Scientist: The target is an exosome protein from a Euryarchaeota archaeon: MADDRFTVRVHVSAVDDVTVLHEALLAWLGEVNVERTSYASHAGPTMLTLSVELRRKADLRRAWSGLDEAALNTLLAEVGERLDDEGGLHFRVDLDRLVAGSVVLAAPGAPRSAKVRCKVAVYPGQTAEERLGAMIAFALQQTR

The starting design is a 64-residue minibinder: MKKKLYDVAFEYEDKNGEEKLYAVELALPDKGQFDEKEVRKLAKDKTGFKNVEIDMILPNGKIV

Folding the sequences together gives this model.
Amino acid sequence: MADDRFTVRVHVSAVDDVTVLHEALLAWLGEVNVERTSYASHAGPTMLTLSVELRRKADLRRAWSGLDEAALNTLLAEVGERLDDEGGLHFRVDLDRLVAGSVVLAAPGAPRSAKVRCKVAVYPGQTAEERLGAMIAFALQQTR
Amino acid sequence: MKKKLYDVAFEYEDKNGEEKLYAVELALPDKGQFDEKEVRKLAKDKTGFKNVEIDMILPNGKIV
């Protein structure tokens, strides 16, 4: 099934406040379900991740509209370069800026980021690049 | 060059081709910015895992 999806993943370090990260995600994405999942590490401590998966058109629209104008312009220009083999668009948001209330692209090599993937339904006669580009352009229209 | 310890969280492909999450502790230069290619190589060398993609580099408060 070729559903629209917008996913965000954040890893929680030993020095992070999980409630602060959780609330930062809600501030960006609205009233959404934030899933907490644990995973293994080499040295033994259990690691924690926070995840959001959005499927509703209104929720995806809110997520895209939350990004600042510079981030949207960059993503629009770079859609083709950021696609995976399945047509999903990947990018990272600066985690510290997100906690402070701003949704901006992470600098190259920045250690603390939220990972984002967006995949949209593609109908005959369209490409993933075209659909994602239209989605980003619509969000840009809202920022003015 | 001064190094600190970091928990490096990453994705890898298991023997069944499924994406999994894992973390390793790595000693990395104490900078605000990291070479993802180099960090990926270190994580692969330490674990032997395939298709490693770095998710996050998490300071853990320890020093080398």

How does it sit?

Colleague: Binder strand 2 pairs with the target backbone at Ala40 and His42. Strands 1 and 3 face the target's His11 and the basic Arg9, Arg92 and Lys115. All structures here are modeled, and the effects on binding are estimates untested by experiment.

Scientist: Binder Asp55 forms salt bridges with target Arg9 and Lys115, and binder Leu58 rests on Ser13. Is p.Asp55Asn with p.Leu58Val an upgrade?

Colleague: No, a predicted downgrade, with no reliable placement on the target. Losing the negative charge could matter, but so could shortening the leucine.

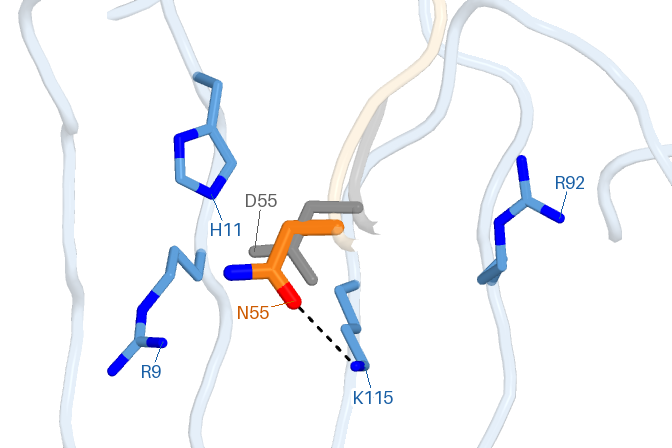
The binder's p.Asp55Asn near target Arg9, His11, Arg92 and Lys115, with the old side chain gray, the new one orange and target residues blue. The close-ups each come from a single predicted structure, whose polar contacts are dashed; the text goes by what most predictions agree on, which may be fewer bonds.

Scientist: Binder Leu21 lies against target His11 and Tyr39, Glu36 pairs with Arg92, and Pro59 grazes Ser13, Val15 and Arg112. Classify the effect of p.Leu21Ala, p.Glu36Asp and p.Pro59Arg together.

Colleague: Predicted binding decreases, and the docking becomes uncertain. Alanine may leave the aromatic rings uncovered, though no mutation is isolated.

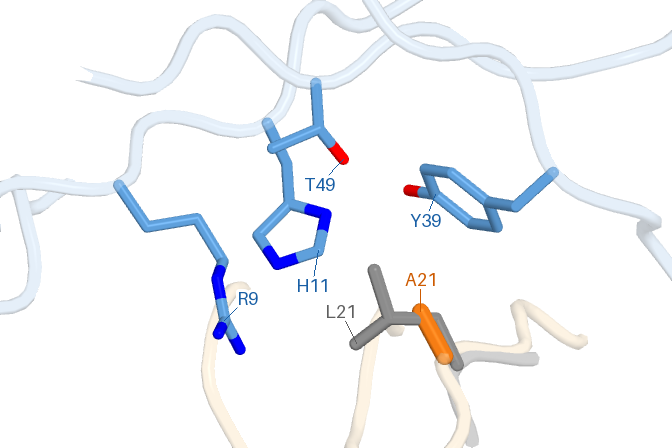
The binder's p.Leu21Ala with target Arg9, His11, Tyr39 and Thr49.

Scientist: Binder Phe34 meets target Gly109 and Pro111, while Met56 contacts His11, Leu95 and Arg112. Do p.Phe34Tyr, p.Met56Glu and p.Pro59Asp push affinity up or down?

Colleague: Up, by prediction, so this mutant becomes the parent, our best design so far. Glu56 forms a salt bridge with target Arg92, which binder Glu36 releases, and hydrogen-bonds to Ser113 and the Arg112 backbone. Tyr34 lies on Gly109 and Ala110, while Asp59 makes only glancing contact. An acid plausibly suits this polar pocket, but the credit is shared.

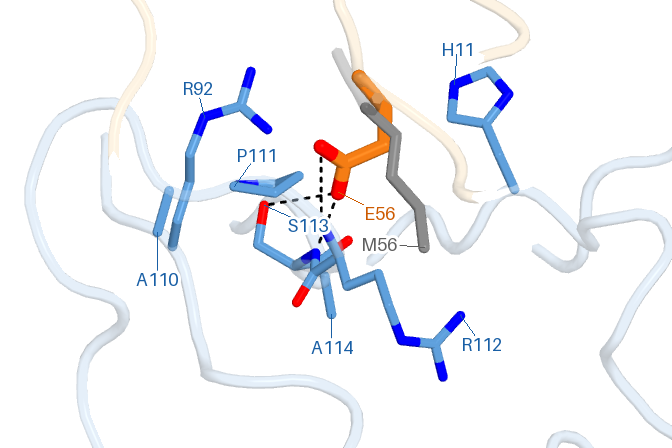
The binder's p.Met56Glu with target His11, Arg92, Arg112 and Ser113.

Scientist: Binder Ile63 has no lasting target contact. How does p.Ile63Glu rank against the parent?

Colleague: About level in predicted binding, so it is dropped. The glutamate finds no steady partner either.

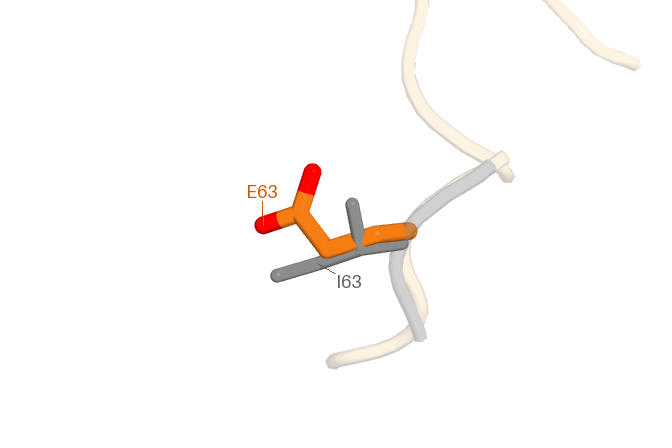
The binder's p.Ile63Glu, with no target residue close enough to draw.

Scientist: Binder Gln33 hydrogen-bonds to the target's Pro108 backbone and touches Gly109. Ile57 rests on Pro111 and has a backbone bond to Arg112. Is p.Gln33His with p.Ile57Val an upgrade?

Colleague: More of a predicted sidegrade, and the parent stays. His33 only brushes Gly109, and Val57 skims Pro111 and Arg112, so the lost contacts seem dispensable.

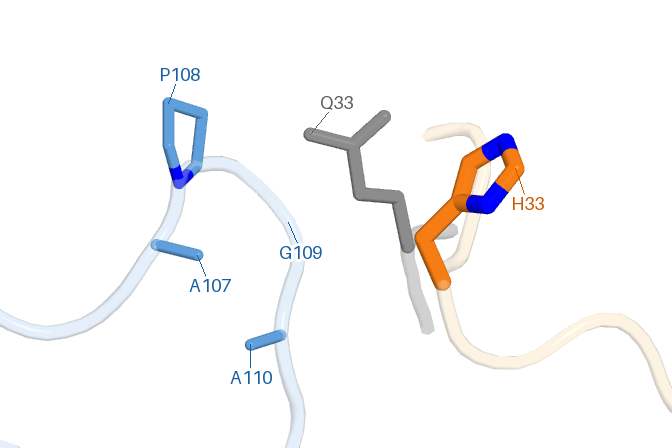
The binder's p.Gln33His beside target Pro108 and Gly109.

Scientist: Binder Asp55 still bridges target Arg9 and Lys115, and Gly61 grazes Val15. How would you classify p.Asp55Asn with p.Gly61Lys?

Colleague: As a decrease in expected binding. Asn55 hydrogen-bonds to Arg9 and His11 but cannot form salt bridges, while Lys61 leans on Val15. Both mutants carrying Asn55 fall behind, suggesting the charge matters, although neither tests it alone.

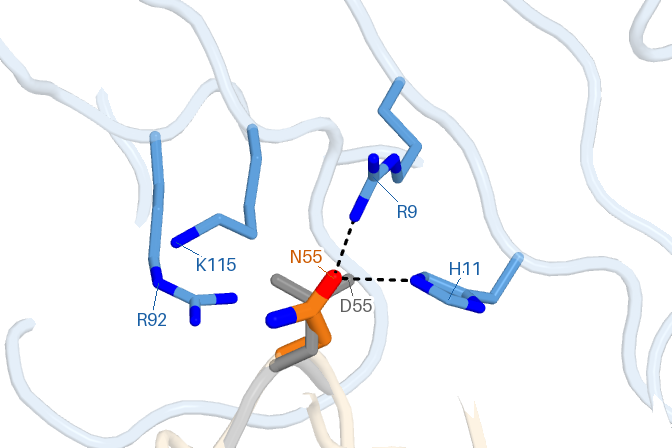
The binder's p.Asp55Asn with target Arg9, His11, Arg92 and Lys115.

Scientist: Binder Phe49, in a loop, makes no steady target contact. In your opinion, does p.Phe49Leu move affinity up or down?

Colleague: Up, the predictions say, and it is carried forward. Leu49 also stays clear of the target, and binder Ala9 loses contact with Tyr39. The contacts don't explain the gain.

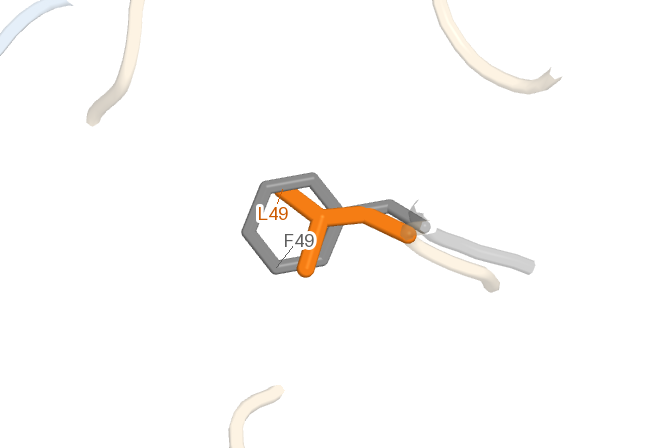
The binder's p.Phe49Leu, with no target residue within drawing range.

Scientist: Binder Val24 touches target His42, and Asp55 now bridges Arg92 as well as Arg9 and Lys115. Where does p.Val24Ile with p.Asp55Tyr rank?

Colleague: Far below the parent in predicted binding, without a dependable pose. A bulky, neutral ring probably suits that basic cluster poorly, though Ile24 may contribute.

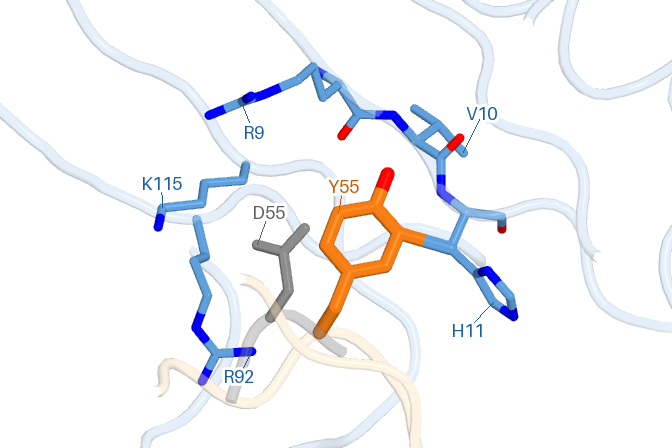
The binder's p.Asp55Tyr among target Arg9, His11, Arg92 and Lys115.

Scientist: Binder Ile57 sits against target Pro111. Is p.Ile57Val alone an upgrade?

Colleague: No, a sidegrade by prediction, and it isn't kept. Valine still reaches Pro111, so isoleucine's extra carbon appears to add little.

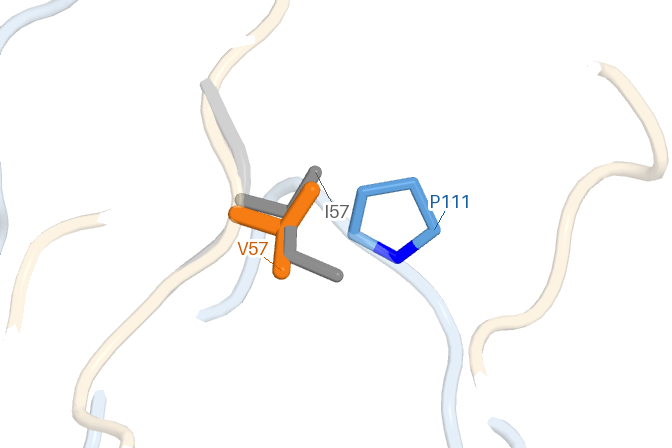
The binder's p.Ile57Val beside target Pro111.

Scientist: Binder Ala9 touches target His11, and binder Glu11 pairs with target Arg9. Does p.Ala9Ser with p.Glu11His leave binding increased, decreased or unchanged?

Colleague: Greatly decreased, in the prediction, and the binder sits differently. Its Ser9 grazes target Tyr39, while its new histidine hydrogen-bonds to Arg9 without a salt bridge. Losing the acid, or adding a hydroxyl at a close-fitting spot, may unsettle the original arrangement.

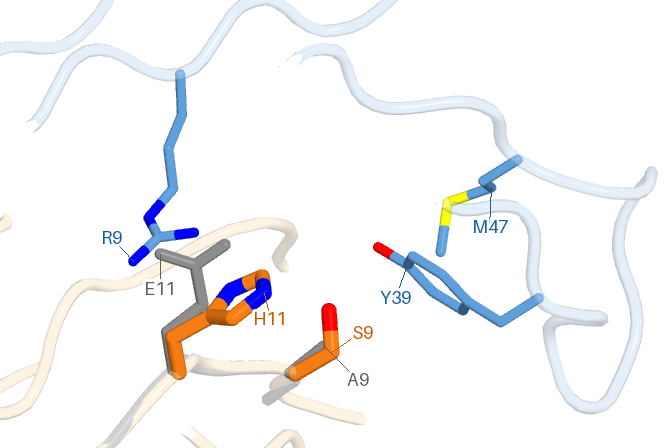
The binder's p.Glu11His and p.Ala9Ser near target Arg9, Tyr39 and Met47, with the old binder laid onto the new pose.

Scientist: Binder Pro29 is a loop residue without a stable target contact. Which way does p.Pro29Ser push affinity?

Colleague: Predicted affinity goes up, making this the new parent. Ser29 has no steady partner, but binder Glu11 regains a salt bridge to target Lys115, and Tyr34 shifts from Pro111 to Gly109. A more flexible loop might let the binder settle better.

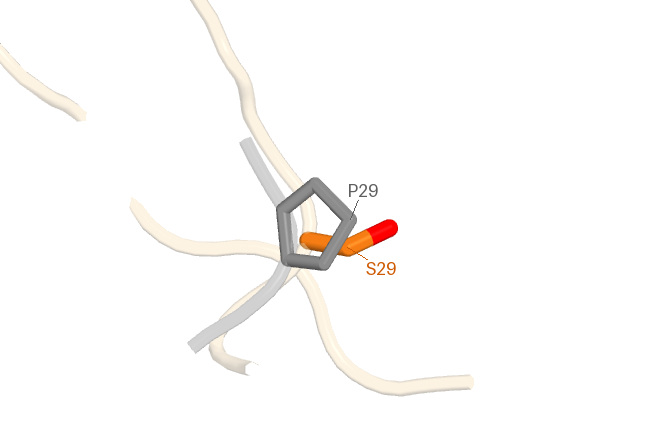
The binder's p.Pro29Ser, with no target residue near enough to show.

Scientist: Binder Leu21 covers target Arg9, His11 and Tyr39, Gln33 skims Pro108 and Gly109, and Glu56 engages Arg92 and Ser113. How do p.Leu21Val, p.Gln33Ile and p.Glu56Lys together rank?

Colleague: Far below the parent in expected binding, and no trustworthy complex emerges. Lysine would bring positive charge toward Arg92, and valine has less reach than leucine. Either could hurt, but the three mutations can't be separated here.

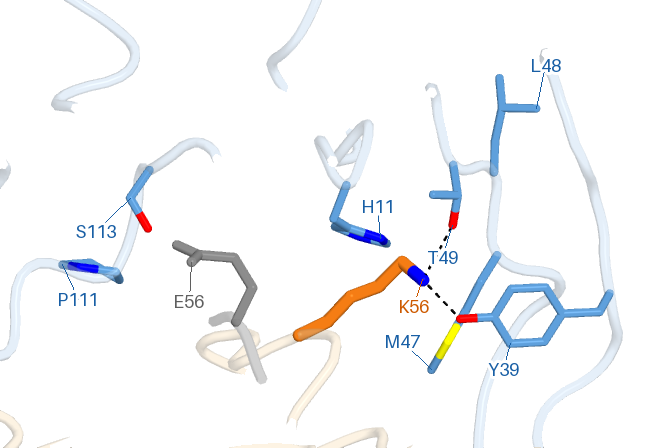
The binder's p.Glu56Lys with target His11, Tyr39, Pro111 and Ser113.

Scientist: Binder Leu58 now contacts both His11 and Ser13 of the target. Is p.Leu58Val by itself an upgrade?

Colleague: No, a large predicted downgrade. Val58 keeps Ser13 but loses His11. The salt bridges from binder Glu11 to Lys115 and from Asp55 to Arg92 also disappear. Leucine's length probably helps seat the strand, and valine here could account for the earlier setback alongside p.Asp55Asn.

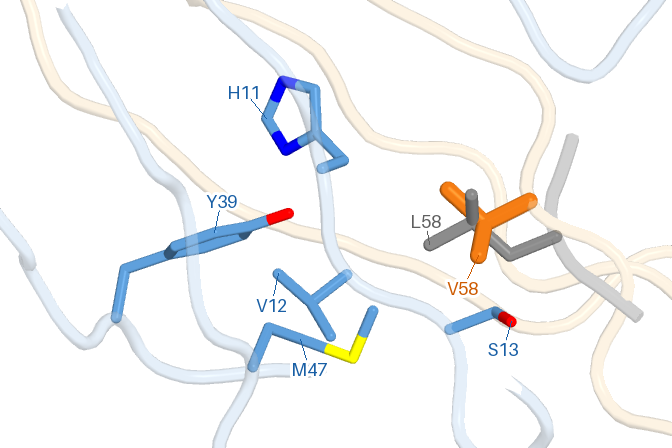
The binder's p.Leu58Val beside target His11, Val12 and Ser13.

Scientist: Binder Lys31 has no consistent target contact, and Gln33 only skims Pro108 and Gly109. Classify p.Lys31Val with p.Gln33Ile.

Colleague: Computed binding increases, and both are carried forward. Val31 stays off the target, Ile33 grazes Pro111, and binder Tyr34 regains contact with that proline. A less polar loop may suit this spot, though neither mutation earns the credit alone.

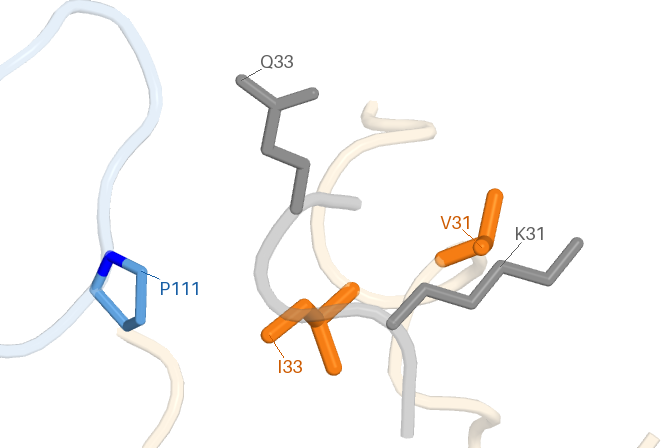
The binder's p.Gln33Ile and p.Lys31Val with target Pro111, the old binder laid onto the new pose.

Scientist: Binder Leu21 still lies across target Arg9, His11 and Tyr39. Does p.Leu21Met send affinity up or down?

Colleague: Neither direction, the predictions suggest, so leucine stays. Methionine loses Arg9 but keeps His11 and Tyr39. Unlike alanine or valine, it is apparently long enough to cover both rings.

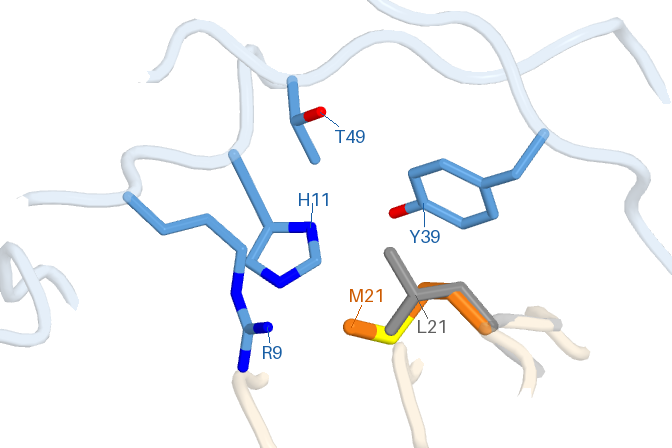
The binder's p.Leu21Met with target Arg9, His11, Tyr39 and Thr49.

Scientist: Binder Tyr22 runs along target Ala40, Ser41 and His42. How should p.Tyr22Ile be ranked?

Colleague: Below the parent in predicted binding. Ile22 keeps Ser41 and His42 but loses Ala40, and binder Val24 slips off His42. The broad ring probably covers this stretch better.

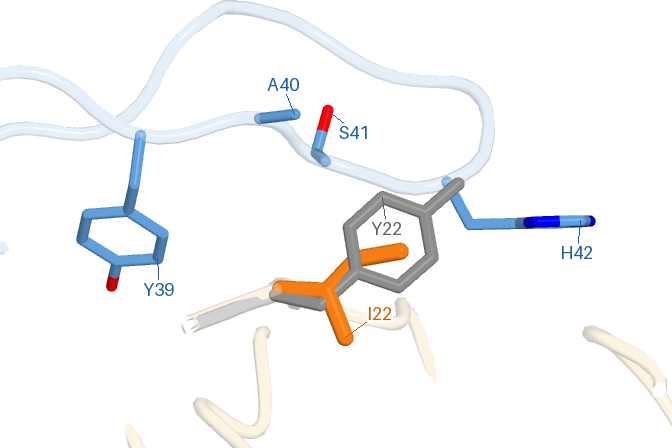
The binder's p.Tyr22Ile along target Tyr39, Ala40, Ser41 and His42.

Scientist: Which design is best overall?

Colleague: The one carrying p.Pro29Ser, p.Lys31Val, p.Gln33Ile, p.Phe34Tyr, p.Phe49Leu, p.Met56Glu and p.Pro59Asp. Its predicted binding is far better than the start's, with a confidently modeled interface. Its sequence is: MKKKLYDVAFEYEDKNGEEKLYAVELALSDVGIYDEKEVRKLAKDKTGLKNVEIDEILDNGKIV

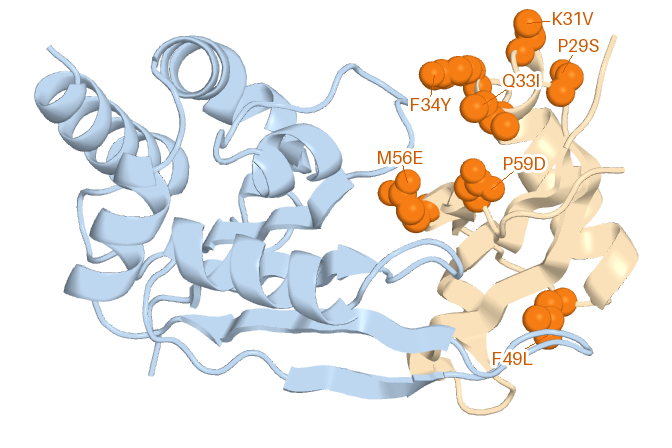
The final complex, with the target pale blue, the binder pale orange and side chains that differ from the start as orange spheres.

Scientist: So what does this target want from a binder?

Colleague: The predictions favor acids at binder positions 11, 55 and 56, facing the target's Arg9, Arg92 and Lys115. Around target His11 they favor long hydrophobic side chains, leucine or methionine at binder position 21 and leucine at 58, with the small Ala9 alongside. Binder Ala23 supplies backbone pairing to target Ala40 and His42, flanked by an aromatic Tyr22 and by Val24, while binder Tyr34 covers target Gly109 and Pro111.

Binder positions 57 and 63 tolerate the substitutions tried, and loop changes at 29 and 49 help without steady target contact. The predictions argue against shortening Leu58 or trading Tyr22 for isoleucine. They also discourage shrinking Leu21 and neutralizing or reversing those acids, although that evidence comes from combined mutations.